The target is a PemK-like protein from Parabacteroides.

Target sequence: MKVHQRDIIEVNYLFPDGTTKPHMAIVVSNDELQETEDFFYIAMISSKNYNPQYTYPLDNEMLTKPLSKKSYVICQLIGGYTERDVVKICSRIKSPAFQEVIEKIKQTIF

Starting minibinder sequence: SREERRERLRESQRRAFRFRFGEDALPVFDELWRFFEESAESGVKLGELFHAVRDIPDPEARALAHSALSNNALAALR

All structures and binding outcomes here are computational predictions, and none has been measured.

## Round 1: positions 12, 21, 39 and 51

The binder mutations are S to R at position 12, F to Y at 21, S to M at 39 and H to R at 51. Predicted binding is better than that of the starting design, so all four enter the baseline, the best design so far.

The long R12 side chain reaches the backbone of target I109 and F110, making hydrogen bonds that serine did not. R51 keeps histidine's packing on target T82 and R84 and takes over from binder K45 in a salt bridge with target D38, while binder D55 pairs with target R84. Y21 only grazes target P16, and M39 has no stable contact. The arginines are plausible contributors, though neither is tested alone.

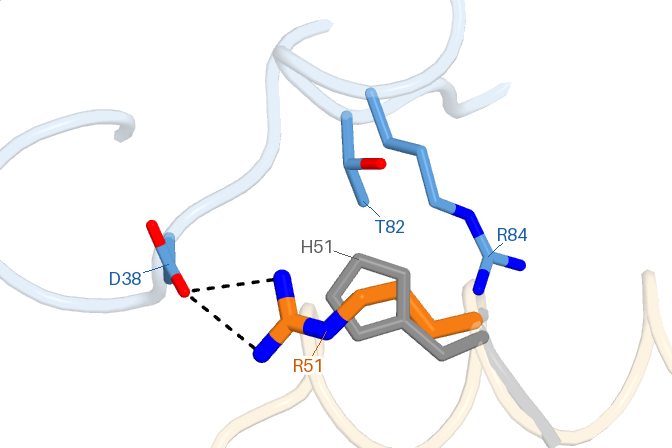
H to R at position 51 beside target D38, T82 and R84, with the old side chain gray, the new one orange and target residues blue. Each close-up shows one of several predicted models, with close polar atoms joined by dashes; the description keeps to bonds found in a majority of the models.

## Round 2: positions 46 and 73

With L to V at position 46 and A to I at 73, estimated affinity is lower than the baseline's.

V46 keeps leucine's contacts with target E37 and F39, and I73 packs on target Y41. Binder E48 now approaches target D38, a possible repulsion, although K45 regains its salt bridge there. Both new residues branch at the beta carbon, which helices tend to disfavor.

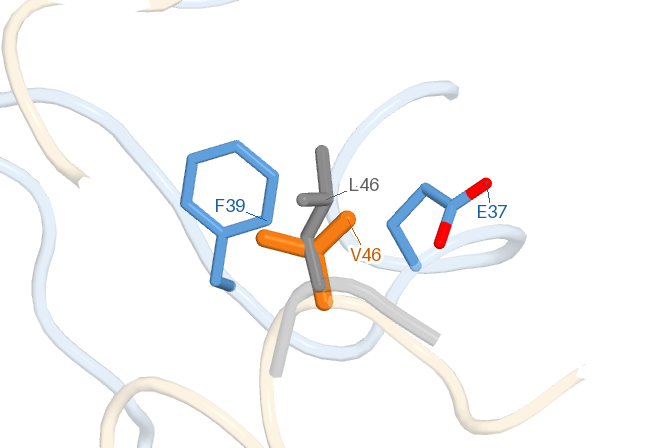
L to V at position 46, with target E37 and F39.

## Round 3: positions 46, 51, 55 and 66

In silico, L to R at position 46, R to K at 51, D to N at 55 and H to N at 66 should lower affinity sharply.

R46 gains a salt bridge with target E37, but the bridges from position 51 to target D38 and from 55 to target R84 vanish. K51 sits near that positive R84. N66 still touches target L14 but loses histidine's packing on target Y81 and hydrogen bond to the G80 backbone. These losses seem to outweigh the gain.

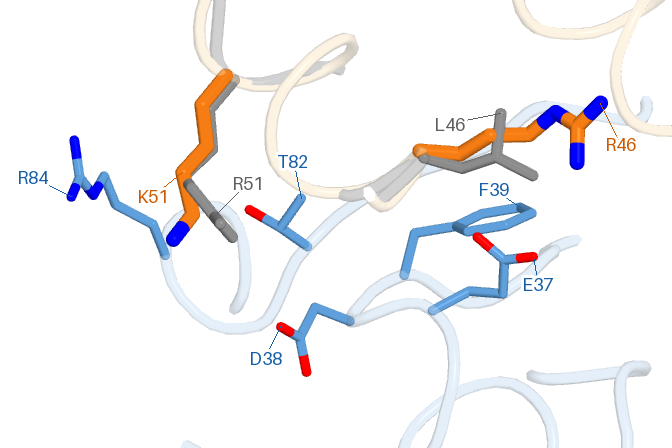
R to K at position 51 and L to R at 46, with target E37, D38, F39, T82 and R84.

## Round 4: positions 12, 46, 54 and 63

Combining R to L at position 12, L to I at 46, R to K at 54 and A to N at 63 gives a probable large impairment.

Leucine's side chain cannot hydrogen-bond, so position 12 loses its hold on the target backbone. K54 keeps the bonds to target N12 and D85 but not the packing on L14, suggesting that arginine supplies shape as well as charge. I46 and N63 retain their predecessors' contacts.

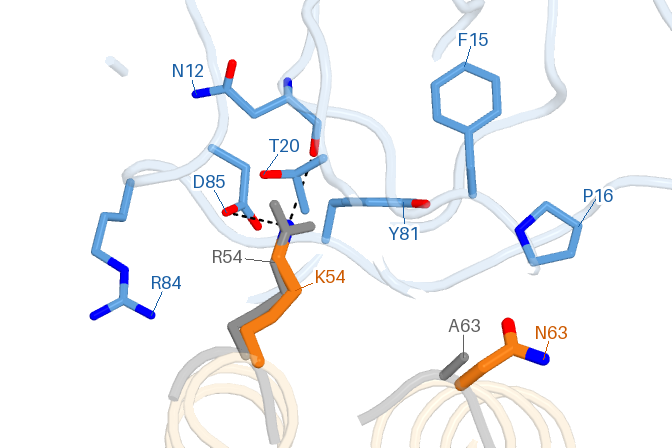
R to K at position 54 and A to N at 63, with target N12, F15, P16, T20, Y81, R84 and D85.

## Round 5: positions 50 and 73

After F to L at position 50 and A to M at 73, predicted binding is far worse than the baseline's.

The variant cannot be placed reliably, so its contacts are unknown. In the baseline, F50 lies against target F39 and G80. Glycine leaves room for a flat ring that leucine may replace poorly, though the larger M73 could also interfere.

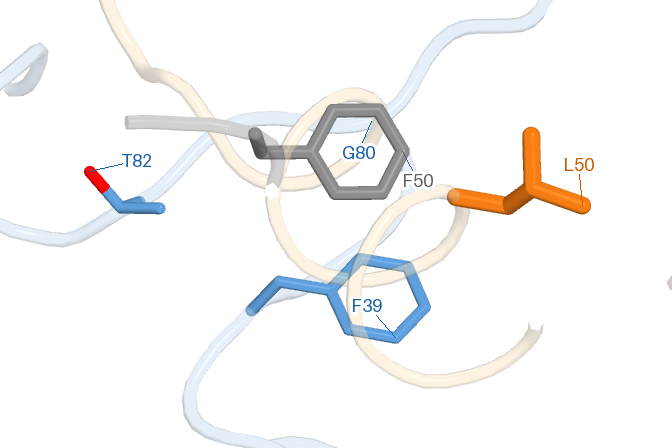
F to L at position 50, laid onto the earlier design's pose, with target F39, G80 and T82.

## Round 6: positions 34 and 66

The variant with R to E at position 34 and H to N at 66 has a much lower estimated affinity than the baseline.

Position 34 has no stable target contact either way. N66 again loses target G80 and Y81, and binder S70, a helical turn away, loses its hydrogen bonds to target Y41 and G80. Histidine's ring probably helps seat this helix, though the charge reversal at 34 could act indirectly.

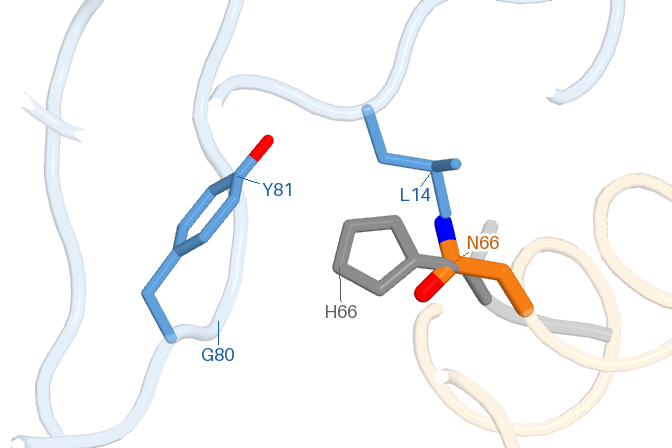
H to N at position 66, with target L14, G80 and Y81.

## Round 7: positions 55 and 59

D to F at position 55 with P to L at 59 should lower affinity in silico.

L59 rests on target G18 as proline did. F55 gives up the salt bridge with target R84 and finds no replacement. Binder R51 then loses target D38 and lies near the like-charged R84, so D55 may help two arginines sit together.

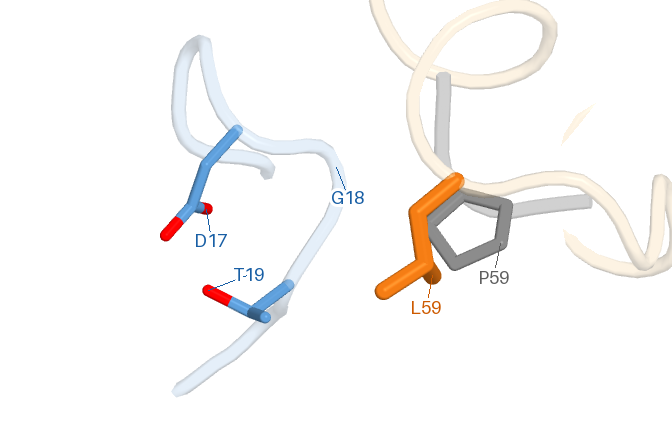
P to L at position 59, with target D17, G18 and T19.

## Round 8: positions 13 and 76

Q to A at position 13 with A to R at 76 is a probable large improvement, and both join the baseline.

The contacts do not explain this. Q13 only brushed target I109, and neither new residue touches the target steadily. Alanine might stabilize the first helix, but that is conjecture.

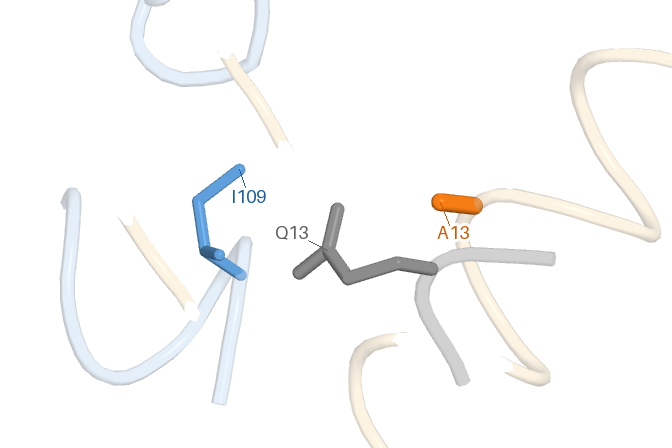
Q to A at position 13, with target I109.

## Round 9: positions 12, 45, 50 and 73

Following R to Q at position 12, K to P at 45, F to Y at 50 and A to I at 73, modelled binding is far worse than the baseline's.

The shorter Q12 misses the backbone of target I109. Y50 still packs on target F39 and G80, while P45 and I73 make only glancing contacts. Binder L9, A63 and H66 lose their packing on target F110, P16 and Y81, respectively. The loosening is widespread and cannot be pinned on one mutation.

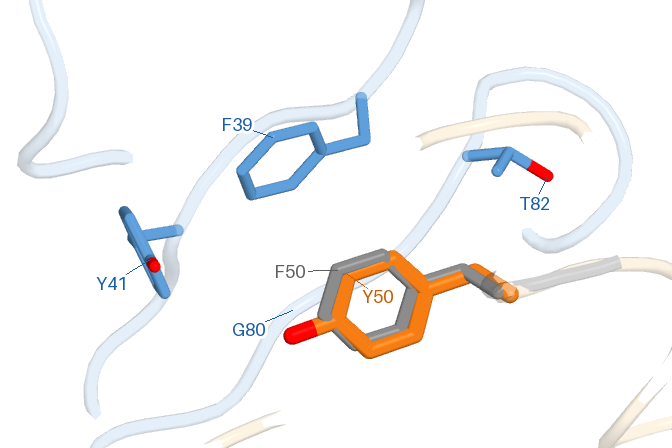
F to Y at position 50, with target F39, Y41, G80 and T82.

## Round 10: positions 46 and 51

With L to P at position 46 and R to H at 51, estimated affinity is close to the baseline's, and neither is kept.

Proline has no backbone NH and loses the hydrogen bond to target E37, but still packs on E37 and F39. The salt bridges from positions 51 and 55 disappear. H51 instead hydrogen-bonds to target T82 and R84, and binder K45 pairs with target D38, apparently a comparable arrangement.

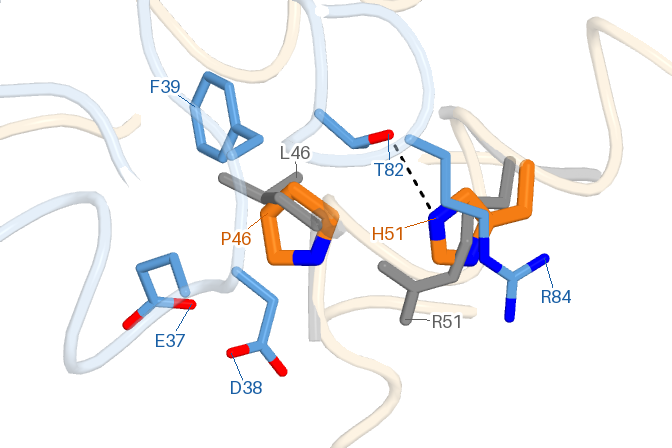
R to H at position 51 and L to P at 46, with target E37, D38, F39, T82 and R84.

## Round 11: positions 9, 20, 46 and 77

In silico, L to H at position 9, R to K at 20, L to A at 46 and L to S at 77 should leave affinity about the same. The baseline stands.

H9 loosens on target F110, K20 leaves target P16, and S77 leaves target L33 and Y41. A46 keeps its backbone bond to target E37 and its packing on F39. The lost contacts may be dispensable, or offset as binder K45 and R78 settle on target E37 and F110.

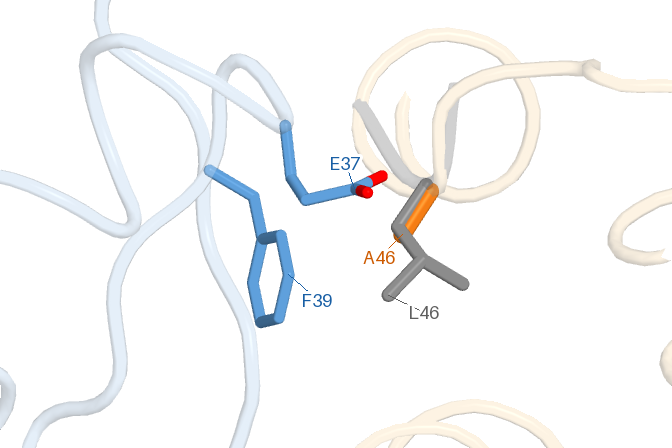
L to A at position 46, with target E37 and F39.

## Round 12: positions 55 and 63

D to N at position 55 with A to L at 63 is a probable impairment.

L63 adds packing on target L14, but binder R20 loses target P16. Neutral N55 cannot form the salt bridge with target R84, and binder R51 again loses target D38. Because asparagine nearly matches aspartate in shape, the echo of round 7 suggests that charge matters here.

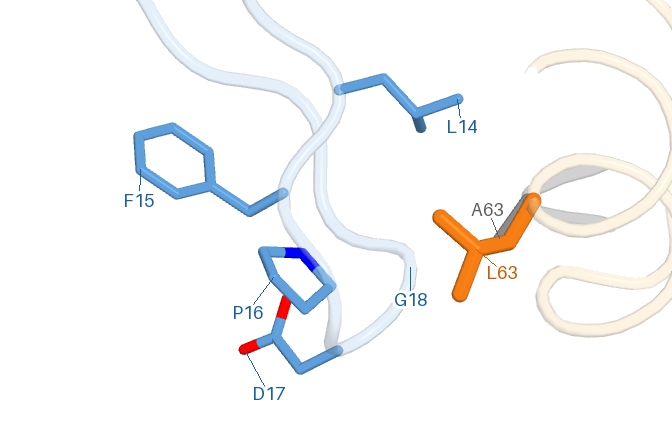
A to L at position 63, with target L14, F15, P16, D17 and G18.

## Round 13: positions 47 and 59

After G to A at position 47 and P to L at 59, predicted binding is worse than the baseline's.

G47 made a backbone-to-backbone hydrogen bond with target E37. A47 loses it and presses on target D38, while binder L46 loses E37 and R51 loses D38. Even a methyl group seems to obstruct this close approach. L59 still touches target G18, but it also appears in round 7 and may share the cost.

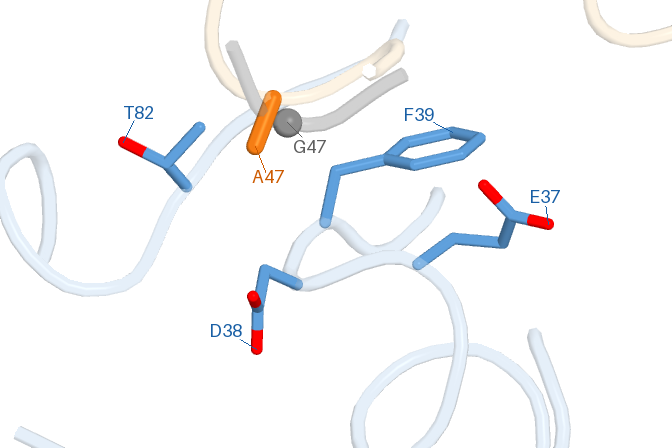
G to A at position 47, with target E37, D38, F39 and T82.

## Round 14: positions 46 and 63

The variant with L to P at position 46 and A to G at 63 has a higher estimated affinity and becomes the baseline.

P46 behaves as in round 10. G63 trades packing on target P16 for light contact with target L14, F15, P16 and G18. Binder Y21 now packs on P16, and binder R12 and K45 gain hydrogen bonds to the backbone of target T108 and T36, respectively. Removing the methyl may let the target loop settle closer, although glycine is not tested alone.

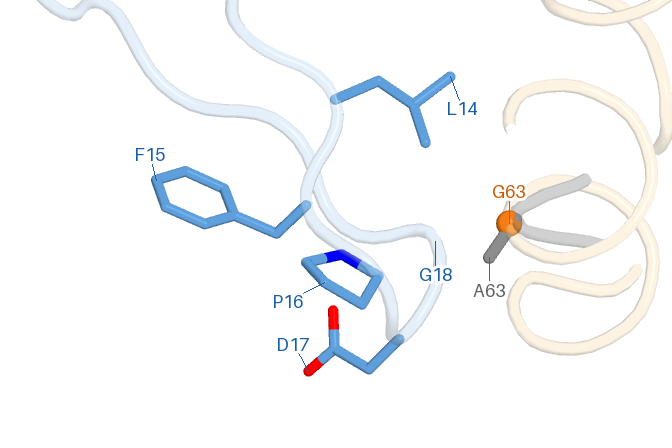
A to G at position 63, with target L14, F15, P16, D17 and G18.

## Round 15: positions 21, 51, 54 and 77

In silico, Y to M at position 21, R to S at 51, R to D at 54 and L to S at 77 should greatly lower affinity.

M21 loses tyrosine's packing and hydrogen bond at target P16, and S51 no longer reaches target D38 or T82. D54 pairs with target R84, but abandons target N12, L14 and Y81 and puts a negative charge beside target D85, a likely repulsion. S77 gives up only faint contacts.

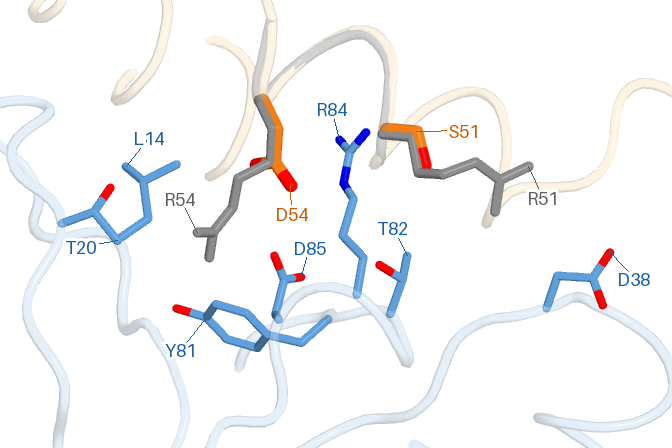
R to D at position 54 and R to S at 51, with target L14, T20, D38, Y81, T82, R84 and D85.

## Round 16: positions 12, 46, 59 and 63

Together, R to L at position 12, P to R at 46, P to Q at 59 and G to Y at 63 give a probable impairment.

L12 loses target T108 and I109. R46 restores the backbone bond to target E37, and Q59 keeps target G18. Y63 packs on target L14, F15 and P16, but binder R20 and Y21 both lose P16. As in round 12, bulk at 63 may gain contacts at other residues' expense.

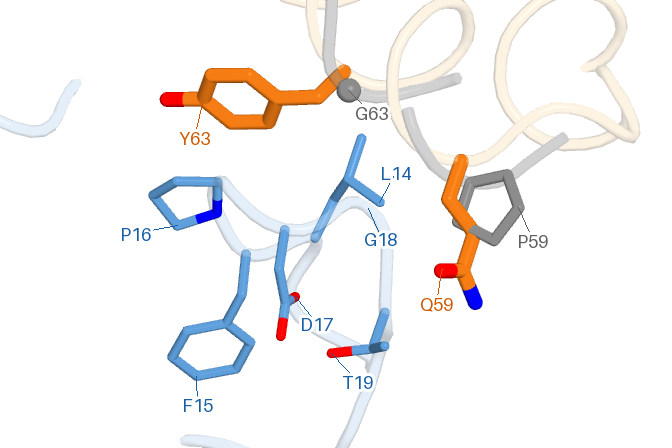
G to Y at position 63 and P to Q at 59, with target L14, F15, P16, D17, G18 and T19.

## Round 17: positions 5, 21, 45 and 54

With R to K at position 5, Y to F at 21, K to I at 45 and R to Y at 54, predicted binding is far worse than the baseline's.

No trustworthy pose emerges, so only chemistry can guide us. F21 and I45 lack the groups that hydrogen-bonded to the backbone of target P16 and T36, and Y54 lacks the charge that paired with target D85. R5 only skimmed target F110.

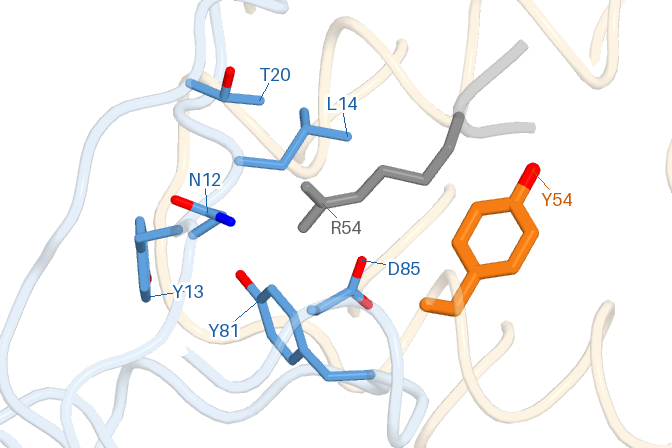
R to Y at position 54, laid onto the earlier design's pose, with target N12, Y13, L14, T20, Y81 and D85.

## The final design

The best design carries the mutations from rounds 1, 8 and 14. Its modelled interface is confident, and it is predicted to bind far better than the starting design.

Final sequence: SREERRERLRERARRAFRFRYGEDALPVFDELWRFFEEMAESGVKPGELFRAVRDIPDPEARGLAHSALSNNALARLR

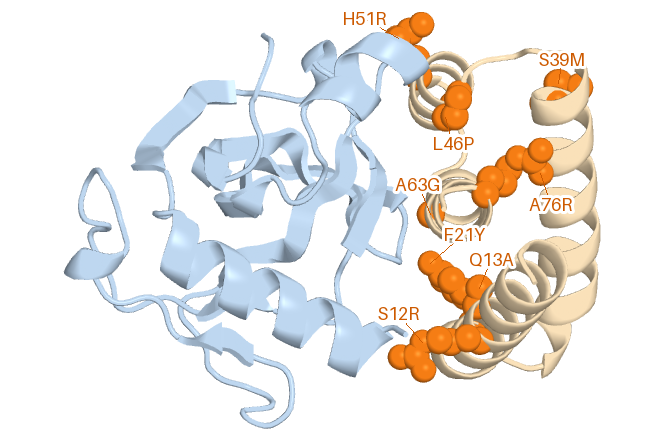
The final complex, with the target pale blue, the binder pale orange and side chains that differ from the start as orange spheres.

## What this target wants

Because mutations come in groups, preferences at single positions are inferences. The predictions favor an interface carried by the binder's third and fourth helices: F50 against target F39 and G80, H66 against target L14, G80 and Y81, and R54 spanning target N12, L14, Y81 and D85. Binder R62, S70 and L74, never varied, add hydrogen bonds and packing.

Near target D38 and R84, they favor R51 supported by an acidic D55, with H51 a plausible alternative. On the first helix, they favor long or polar reach: R12 to the backbone of target T108 and I109, and Y21 to target P16. A13 and R76 are favored as a pair, for unclear reasons.

Small residues appear to suit the close approaches: glycine at binder positions 47 and 63, and alanine at 73. Position 46 accepts proline or alanine. The predictions argue against adding bulk at 47, 63 or 73, replacing R12, F50, R54, P59 or H66, or removing the charge at 55 while R51 is present.